The target is a DUF2846 domain-containing protein from Bacteroidota: MKAFKLIALFAYLITGSFTAFSQTNAGQVYLIRSTGYTGSAVNYSFYIDDQLICKLKNKSFSIHDLGAGEHTLSVVSGGLSTGKKSPPLKIMVAEGKTNYVSVVSTQSGYANKITCQEITQNSAEPVLAKAKEKKDCLSK

The starting binder is an antibody Fv: VH: QVQLQQPGAELVKPGASVKVSCKASGYIFTDVSMYWVKQRPGQGLEWIGRIDPDDGETNYNQKFKGKATLTVDKSSSTAYMQLSSLTSEDSAVYYCAIDFFINEIPEEYWGQGTSVTVSS VL: DIVMTQSQKFMSTSVGDRVSVTCKASQNIGKYLAWYQQKPGQSPKALIYSASNRFSGVPDRFTGSGSGTDFTLTISNVQSEDLAEYFCQQEYDEPYTFGAGTKLELK

Folding the sequences together gives this model.
């Protein structure tokens, strides 16, 4: 009887410690979408490690806690189920550090290509000041 | 095959309300915000507002706050604009419109327009 | 709201001519400007986005230029099907306001 109570209490403490430890093992990634008028009506789908994490409107951003290590990011313009993801951007996430990733649009002929690009905090801050945070993303 | 289908005409009395539909097809309705435009002869084009069908978020031109109300029905892929307290100033053609990319090429689509006539 | 001014309400032209439609913004809007064509009884058709980029299927004779506050749509070698009304629209900030339009007519 006392052995079961001790095991249960130990499991509770281990679970609590793992939760706290898990929160400190993460880095943050800002996903930032602030594009021009072209495509401004379209939600962009952001993928981290090939999983759909968030759909962002123009002039919005989302914040994600990711485990330390390498991650891939890609983006696709919404509207069709057959849209192709951008080439993946590799980023290195460090515990307690923050990465900022933005969408870049380039035109070639009639095409308007979008990709993810890592930017500095100094470059991100003016954009974030004018953007809305989306807090109800599809992230895990 | 992207289409925005609107009724052709609505005849309404002053002081009443009218609800203009825009039925979308050929794309993922919840991925693309829809905007509405008013056109009176000799008055040009006026941007009314937009609605995001994903979460129902709207933004209105201040001129149309209290006049226009934008809603969506996700299950029928249909957007609606309700105009209230109609006056002769509301007689116009009303368009729904979207833009997005097909194969990375920007495309813009407009409904054919609904002619609203306010007459006593 | 950002006011878009098209100072010419009407312009007369002939097939083969070169015409320029102007649009002025009440503030700096960078390159965030679109041009539309509208024929009687039809919806507006987008021609140009971001001041100078043609939509697919728009003939090369349509050229957009300008930035900041002053913008121009140039139609070289005017064709009979180009006789329409032309509107600018700023794409900088909501509400996305339009110019009053310029109607291109035959002499």
């Amino acid at each position: 009887m006392k052995a079961f109570k001790l095991i249960a209490l130990f499991a509770y403490l281990i679970t609590g410690s793992f939760t706290a430890f898990s929160q400190t093992n993460a880095g943050q990634v800002y996903l930032i979408r602030s594009t021009g008028y072209t495509g401004s009506a379209v939600n962009y789908s952001f993928y981290i490690d090939d999983q759909l994490i968030c759909k962002l409107k123009n002039k919005s951003f989302s914040i994600h806690d990711l485990g330390a290590g390498e991650h891939t990011l890609s983006v696709v313009s919404g509207g069709l189920s057959t849209g192709k993801k951008s080439p993946p951007l590799k980023i290195m996430v460090a515990e307690g550090k923050t990465n900022y990733v933005s969408v870049v649009s380039t035109q070639s002929g009639y095409a308007n290509k979008i990709t993810c690009q890592e930017i500095t905090q100094n470059s991100a801050e003016p954009v974030l000041a004018k953007a809305k945070e989306k807090k109800d993303c599809l992230s895990k | 095959q992207v289409q925005l289908q609107q009724p052709g005409a609505e005849l309404v009395k002053p002081g009443a309300s009218v609800k203009v539909s825009c039925k979308a097809s050929g794309y993922i309705f919840t991925d693309v915000s829809m905007y509405w435009v008013k056109q009176r002869p000799g008055q040009g084009l006026e941007w009314i507002g937009r609605i995001d069908p994903d979460d129902g978020e709207t933004n209105y031109n201040q001129k149309f706050k209290g006049k226009a109300t934008l809603t969506v029905d996700k299950s029928s892929s249909t957007a609606y604009m309700q105009l209230s307290s109609l006056t002769s100033e509301d007689s116009a053609v009303y368009y729904c419109a979207i833009d997005f990319f097909i194969n990375e090429i920007p495309e813009e689509y407009w409904g054919q327009g609904t002619s609203v006539t306010v007459s006593s | 709201d950002i006011v878009m001014t098209q100072s010419q309400k009407f312009m007369s032209t002939s097939v083969g001519d070169r015409v320029s439609v102007t649009c002025k913004a009440s503030q700096n809007i960078g390159k965030y400007l679109a041009w539309y064509q509208q024929k009687p009884g039809q919806s507006p058709k987008a021609l140009i986005y971001s001041a100078s980029n043609r939509f697919s299927g728009v003939p090369d004779r349509f050229t957009g230029s300008g930035s900041g506050t002053d913008f121009t749509l140039t139609i070289s070698n005017v064709q009979s099907e180009d006789l329409a009304e032309y509107f600018c629209q700023q794409e900088y900030d909501e509400p996305y306001t339009f110019g009053a339009g310029t109607k291109l007519e035959l002499k």

Heavy and light chain residues carry the prefixes H: and L:, and target residues carry none. Numbering runs sequentially along each chain, without an antibody numbering scheme.

The site is largely made of loops. CDR-H1 lies against A41, N43 and the glycine-rich stretch from G78 to S81, while acidic residues in CDR-H2 face K57 and K132. CDR-H3 reaches from L80 to N112 and K113, and the light chain meets Y37 and Q107. All structures and outcomes here come from computation, with nothing measured in the lab.

## Round 1: H:G26 and H:I28

With G to S at position H:26 and I to L at position H:28, both in CDR-H1, the design is predicted to bind worse. H:I28 rests against G79, L80 and S81 and makes a backbone hydrogen bond with G79. Leucine loses that bond and the S81 contact, while serine gives up the glycine's faint touch on L80. Either mutation could have shifted the loop.

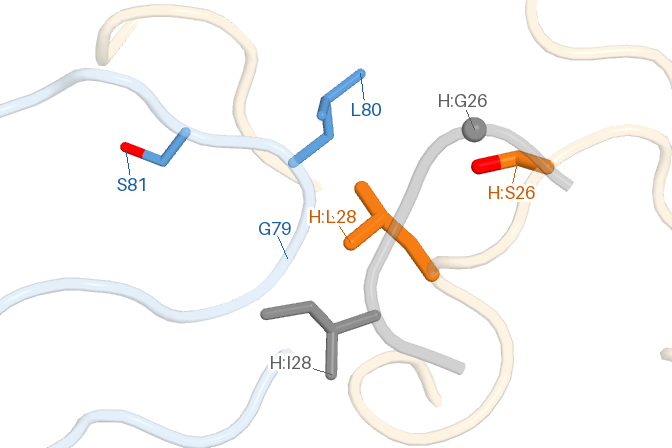
H:G26S and H:I28L near G79, L80 and S81, with old side chains in gray, new ones in orange and target residues in blue. Throughout, dashed lines are the polar contacts of just the one model drawn; the text goes by what most predictions agree on, which may be fewer bonds.

## Round 2: H:D55

D to Y at position H:55 gives a design predicted to bind more weakly. The aspartate forms a salt bridge with K57, whereas tyrosine reaches to S139 and K140 and hydrogen bonds to the S139 backbone. The bridges from H:E57 to K132 and H:E104 to K113 also disappear. The new contacts apparently cannot replace the lost charge pairs.

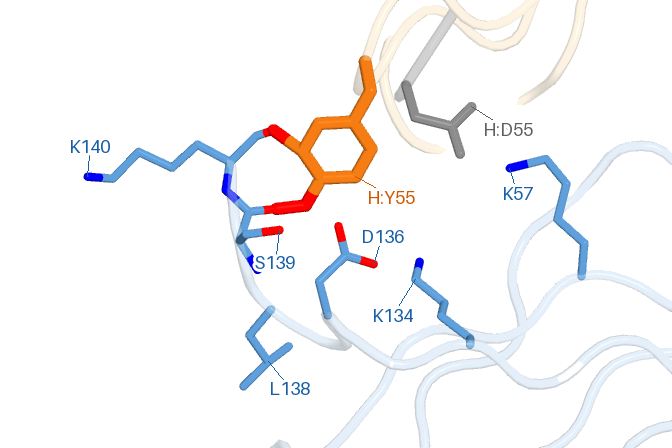
H:D55Y with K57, K134, S139 and K140.

## Round 3: H:Y27

After Y to T at position H:27, predicted binding is far worse, and the complex cannot be modelled reliably. The tyrosine only grazes G79 and L80, so its contacts do not explain the drop. Its ring may support the shape of CDR-H1.

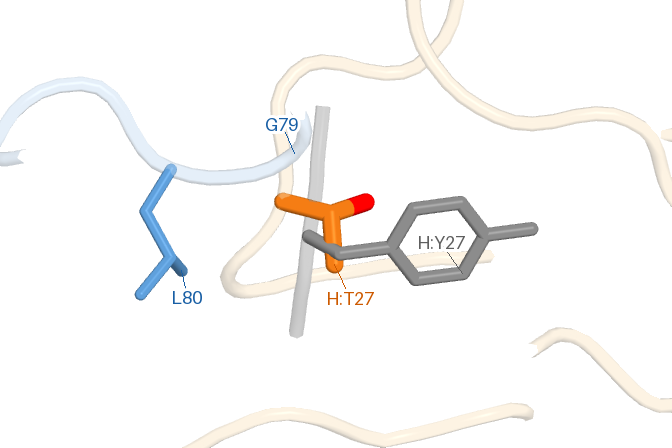
H:Y27T beside G79 and L80.

## Round 4: H:D31 and L:R54

Pairing D to Q at position H:31 with R to F at position L:54 is predicted to weaken binding sharply, leaving no trustworthy binding geometry. H:D31 forms a salt bridge with K55, nestles against G78 and G79, and hydrogen bonds to the backbones of N43 and G79. L:R54 merely brushes Y110. The longer, neutral glutamine is the likelier culprit, though neither mutation is tested alone.

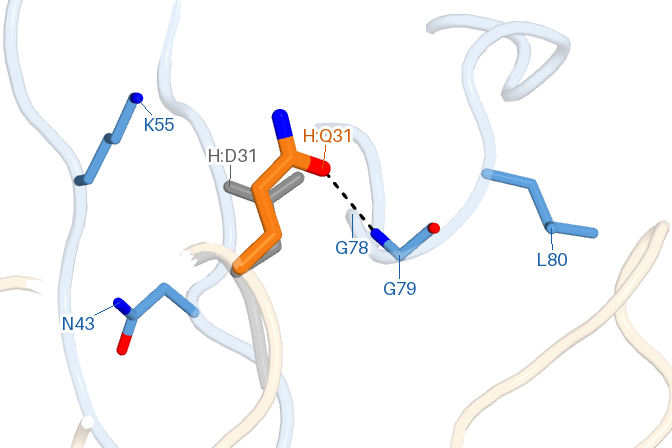
H:D31Q with N43, K55, G78 and G79.

## Round 5: H:V32

The design with V to Y at position H:32 is predicted to bind much worse, and its placement on the target becomes uncertain. Valine sits against A41, between H:D31 and H:S33, which both pair their backbones with the target's. There is probably no room here for an aromatic ring.

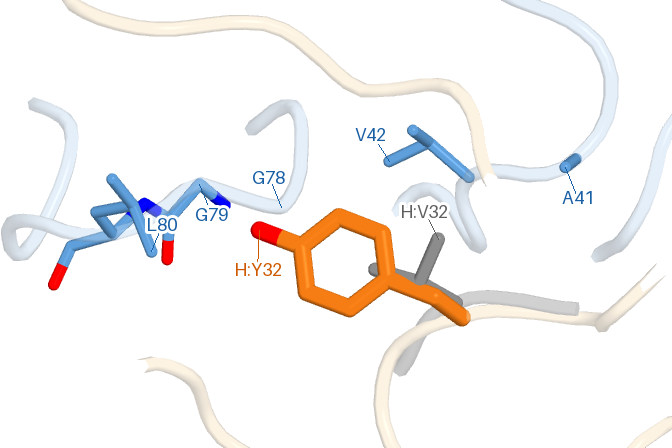
H:V32Y near A41, V42 and G79.

## Round 6: H:I28 and L:I29

Combining I to D at position H:28 with I to V at position L:29 leads to weaker predicted binding. Aspartate keeps the backbone bond to G79 but loses L80 and S81, as might be expected of a short, charged group beside a leucine. Position L:29 has no lasting target contact in either form, though an indirect effect is possible.

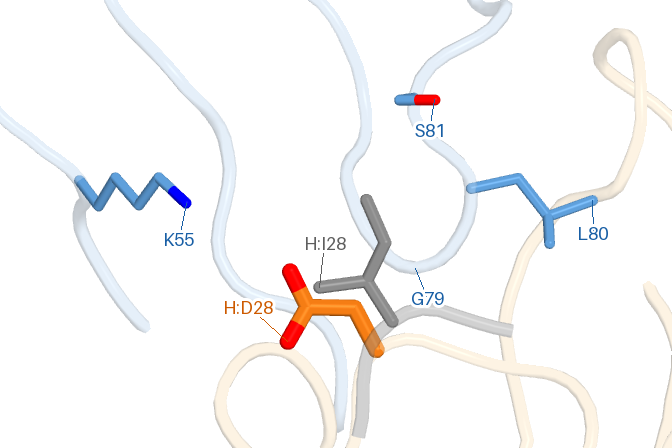
H:I28D with K55, G79, L80 and S81.

## Round 7: H:F100 and L:F55

F to R at position H:100 and F to S at position L:55 together are predicted to bind worse. In CDR-H3, H:F100 lies against V42, G79 and L80, which arginine only skims. A charge seems poorly suited to this nonpolar patch. Serine also loses the light chain phenylalanine's slight contact with Y110, so both mutations may contribute.

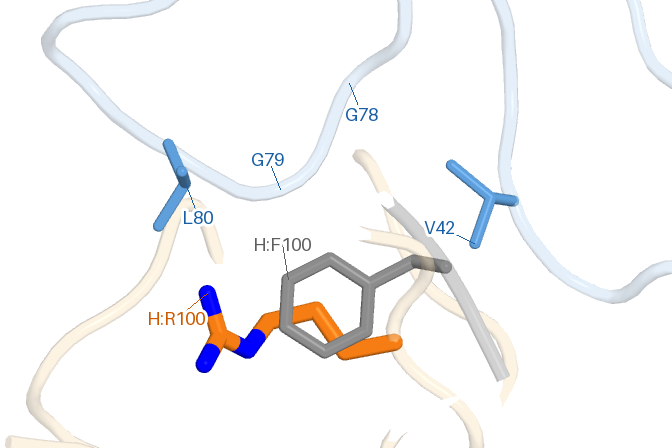
H:F100R facing V42, G79 and L80.

## Round 8: H:Y27

Y to F at position H:27 leaves predicted binding about the same, so the tyrosine stays. Phenylalanine still grazes G79, though no longer L80. Set beside the threonine result, this suggests that the ring matters and the hydroxyl is dispensable.

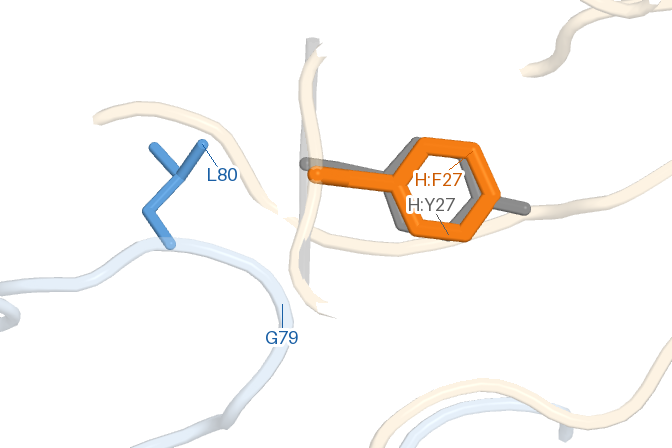
H:Y27F beside G79 and L80.

## Round 9: L:Q89 and L:E91

In CDR-L3, Q to T at position L:89 plus E to D at position L:91 yields a design predicted to bind more weakly. Threonine loses a marginal contact with Y37, while aspartate still meets that ring. Farther off, the bridge from H:E104 to K113 goes. These small local differences do not clearly explain the result.

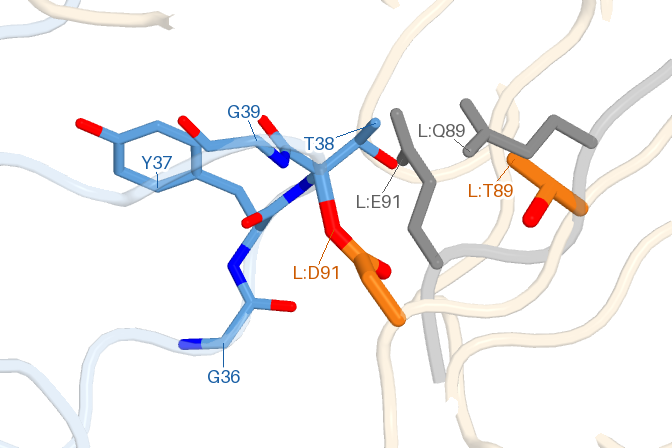
L:Q89T and L:E91D near G36, Y37 and T38.

## Round 10: H:E57 and H:I105

Predicted binding is far weaker with E to K at position H:57 and I to P at position H:105, and no dependable model of the complex emerges. H:E57 bridges to K57 and K132, which would likely repel a lysine. H:I105 leans on Y110, and proline could distort CDR-H3. Either change might be enough.

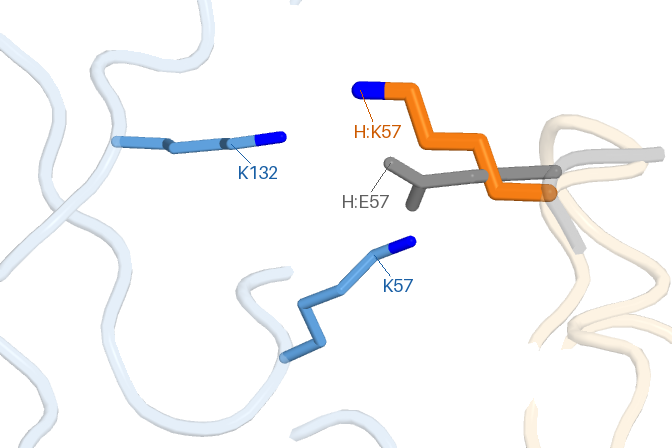
H:E57K facing K57 and K132.

## Round 11: H:T30 and H:F101

T to L at position H:30 with F to Y at position H:101 is predicted to bind about as well as the running best, and neither is kept. The backbone hydrogen bond from H:30 to N43 is lost. Tyrosine gives up T38 but adds a hydrogen bond to N112, and H:D99 gains contacts with G39 and A41. Gains and losses may simply cancel.

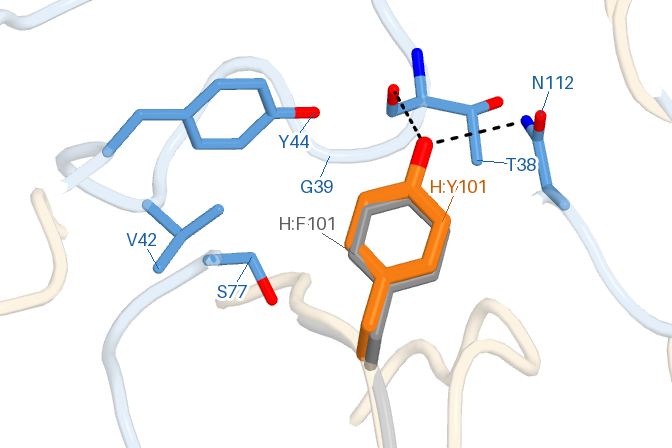
H:F101Y with T38, G39 and N112.

## Round 12: H:F100

With F to L at position H:100, the design is predicted to bind more tightly and becomes the running best. Leucine keeps the G79 contact but lets go of V42 and L80. Meanwhile H:V32 gains V42, and H:D99 hydrogen bonds to the A41 backbone. A smaller side chain that is still nonpolar, unlike arginine, may let its neighbours settle closer.

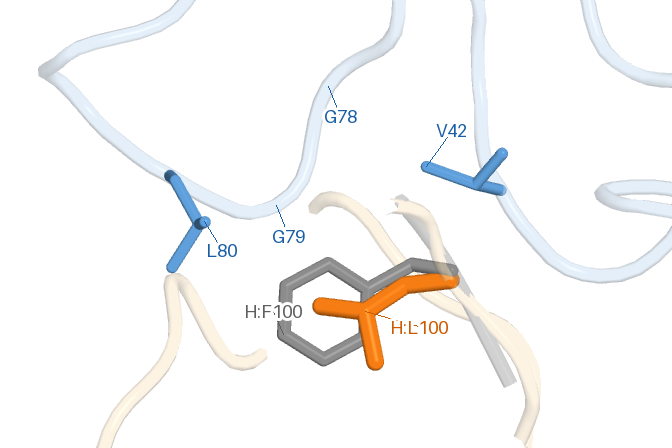
H:F100L with V42, G78, G79 and L80.

## Round 13: L:N53

Adding N to I at position L:53 to the H:L100 design makes no real difference to predicted binding, and the asparagine stays. Isoleucine still touches Q107 but cannot hydrogen bond to it. A new bond from H:Y35 to S40 may compensate.

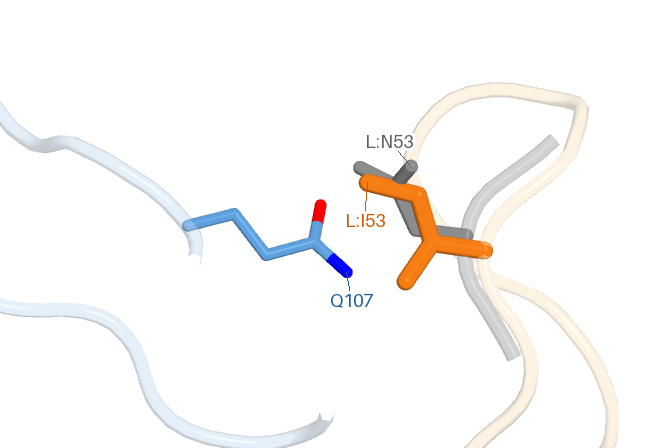
L:N53I next to Q107.

## Round 14: H:D52 and L:E91

D to Y at position H:52 and E to Q at position L:91, again on the H:L100 design, are predicted to bind better, and both are carried forward. Tyrosine gives up the salt bridge with K57 but still lies against that lysine, and now contacts and hydrogen bonds to N43. H:D31 also gains a hydrogen bond to N43, although H:V32 and H:D99 lose their contacts with A41.

With H:D55 and H:E57 still pairing with K57, the charge at H:52 may be expendable. Glutamine keeps the Y37 contact while shedding a charge, so the credit cannot go to either mutation alone.

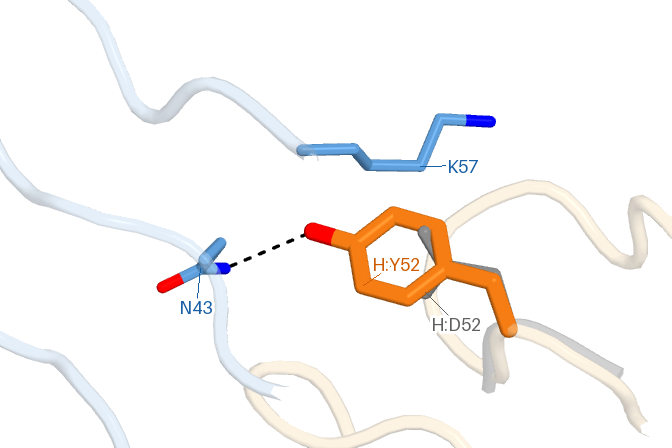
H:D52Y with N43 and K57.

## What the target wants

The best design overall carries H:F100L, H:D52Y and L:E91Q. Its interface is modelled with confidence, and it is predicted to bind far better than the start.

Its sequence is: VH: QVQLQQPGAELVKPGASVKVSCKASGYIFTDVSMYWVKQRPGQGLEWIGRIYPDDGETNYNQKFKGKATLTVDKSSSTAYMQLSSLTSEDSAVYYCAIDLFINEIPEEYWGQGTSVTVSS VL: DIVMTQSQKFMSTSVGDRVSVTCKASQNIGKYLAWYQQKPGQSPKALIYSASNRFSGVPDRFTGSGSGTDFTLTISNVQSEDLAEYFCQQQYDEPYTFGAGTKLELK

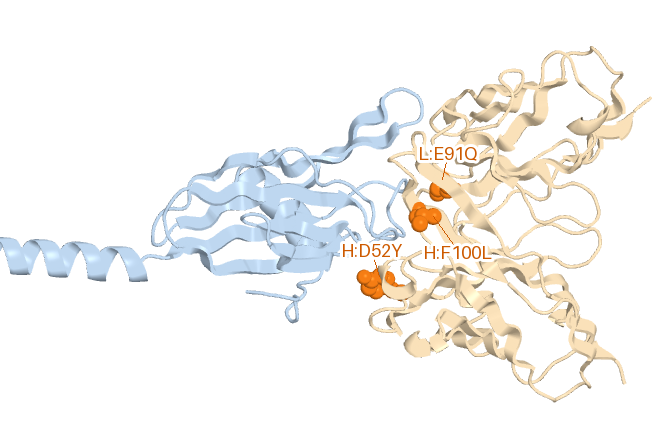
The final complex, with the target in pale blue, the binder in pale orange and the changed side chains as orange spheres.

The predictions favor a closely fitted CDR-H1, with an aromatic ring at H:27, isoleucine at H:28 against the G79 loop, aspartate at H:31 for K55, and a compact valine at H:32. The backbones of H:28, H:31 and H:33 pair with the target's. In CDR-H2, acids at H:55 and H:57 suit the lysines, while H:52 can take a tyrosine that reaches N43.

In CDR-H3, leucine is preferred to phenylalanine at H:100, with an aromatic at H:101 and the H:E104 salt bridge to K113 retained. On the light chain, L:Y32, L:Q91 and L:Y96 meet Y37. The models argue against extra bulk at H:32 and losing the ring at H:27 or the acid at H:55. Less certainly, since these changes came in pairs, they also argue against removing the acid at H:31, putting a charge at H:28 or H:100, reversing the charge at H:57, or placing proline at H:105.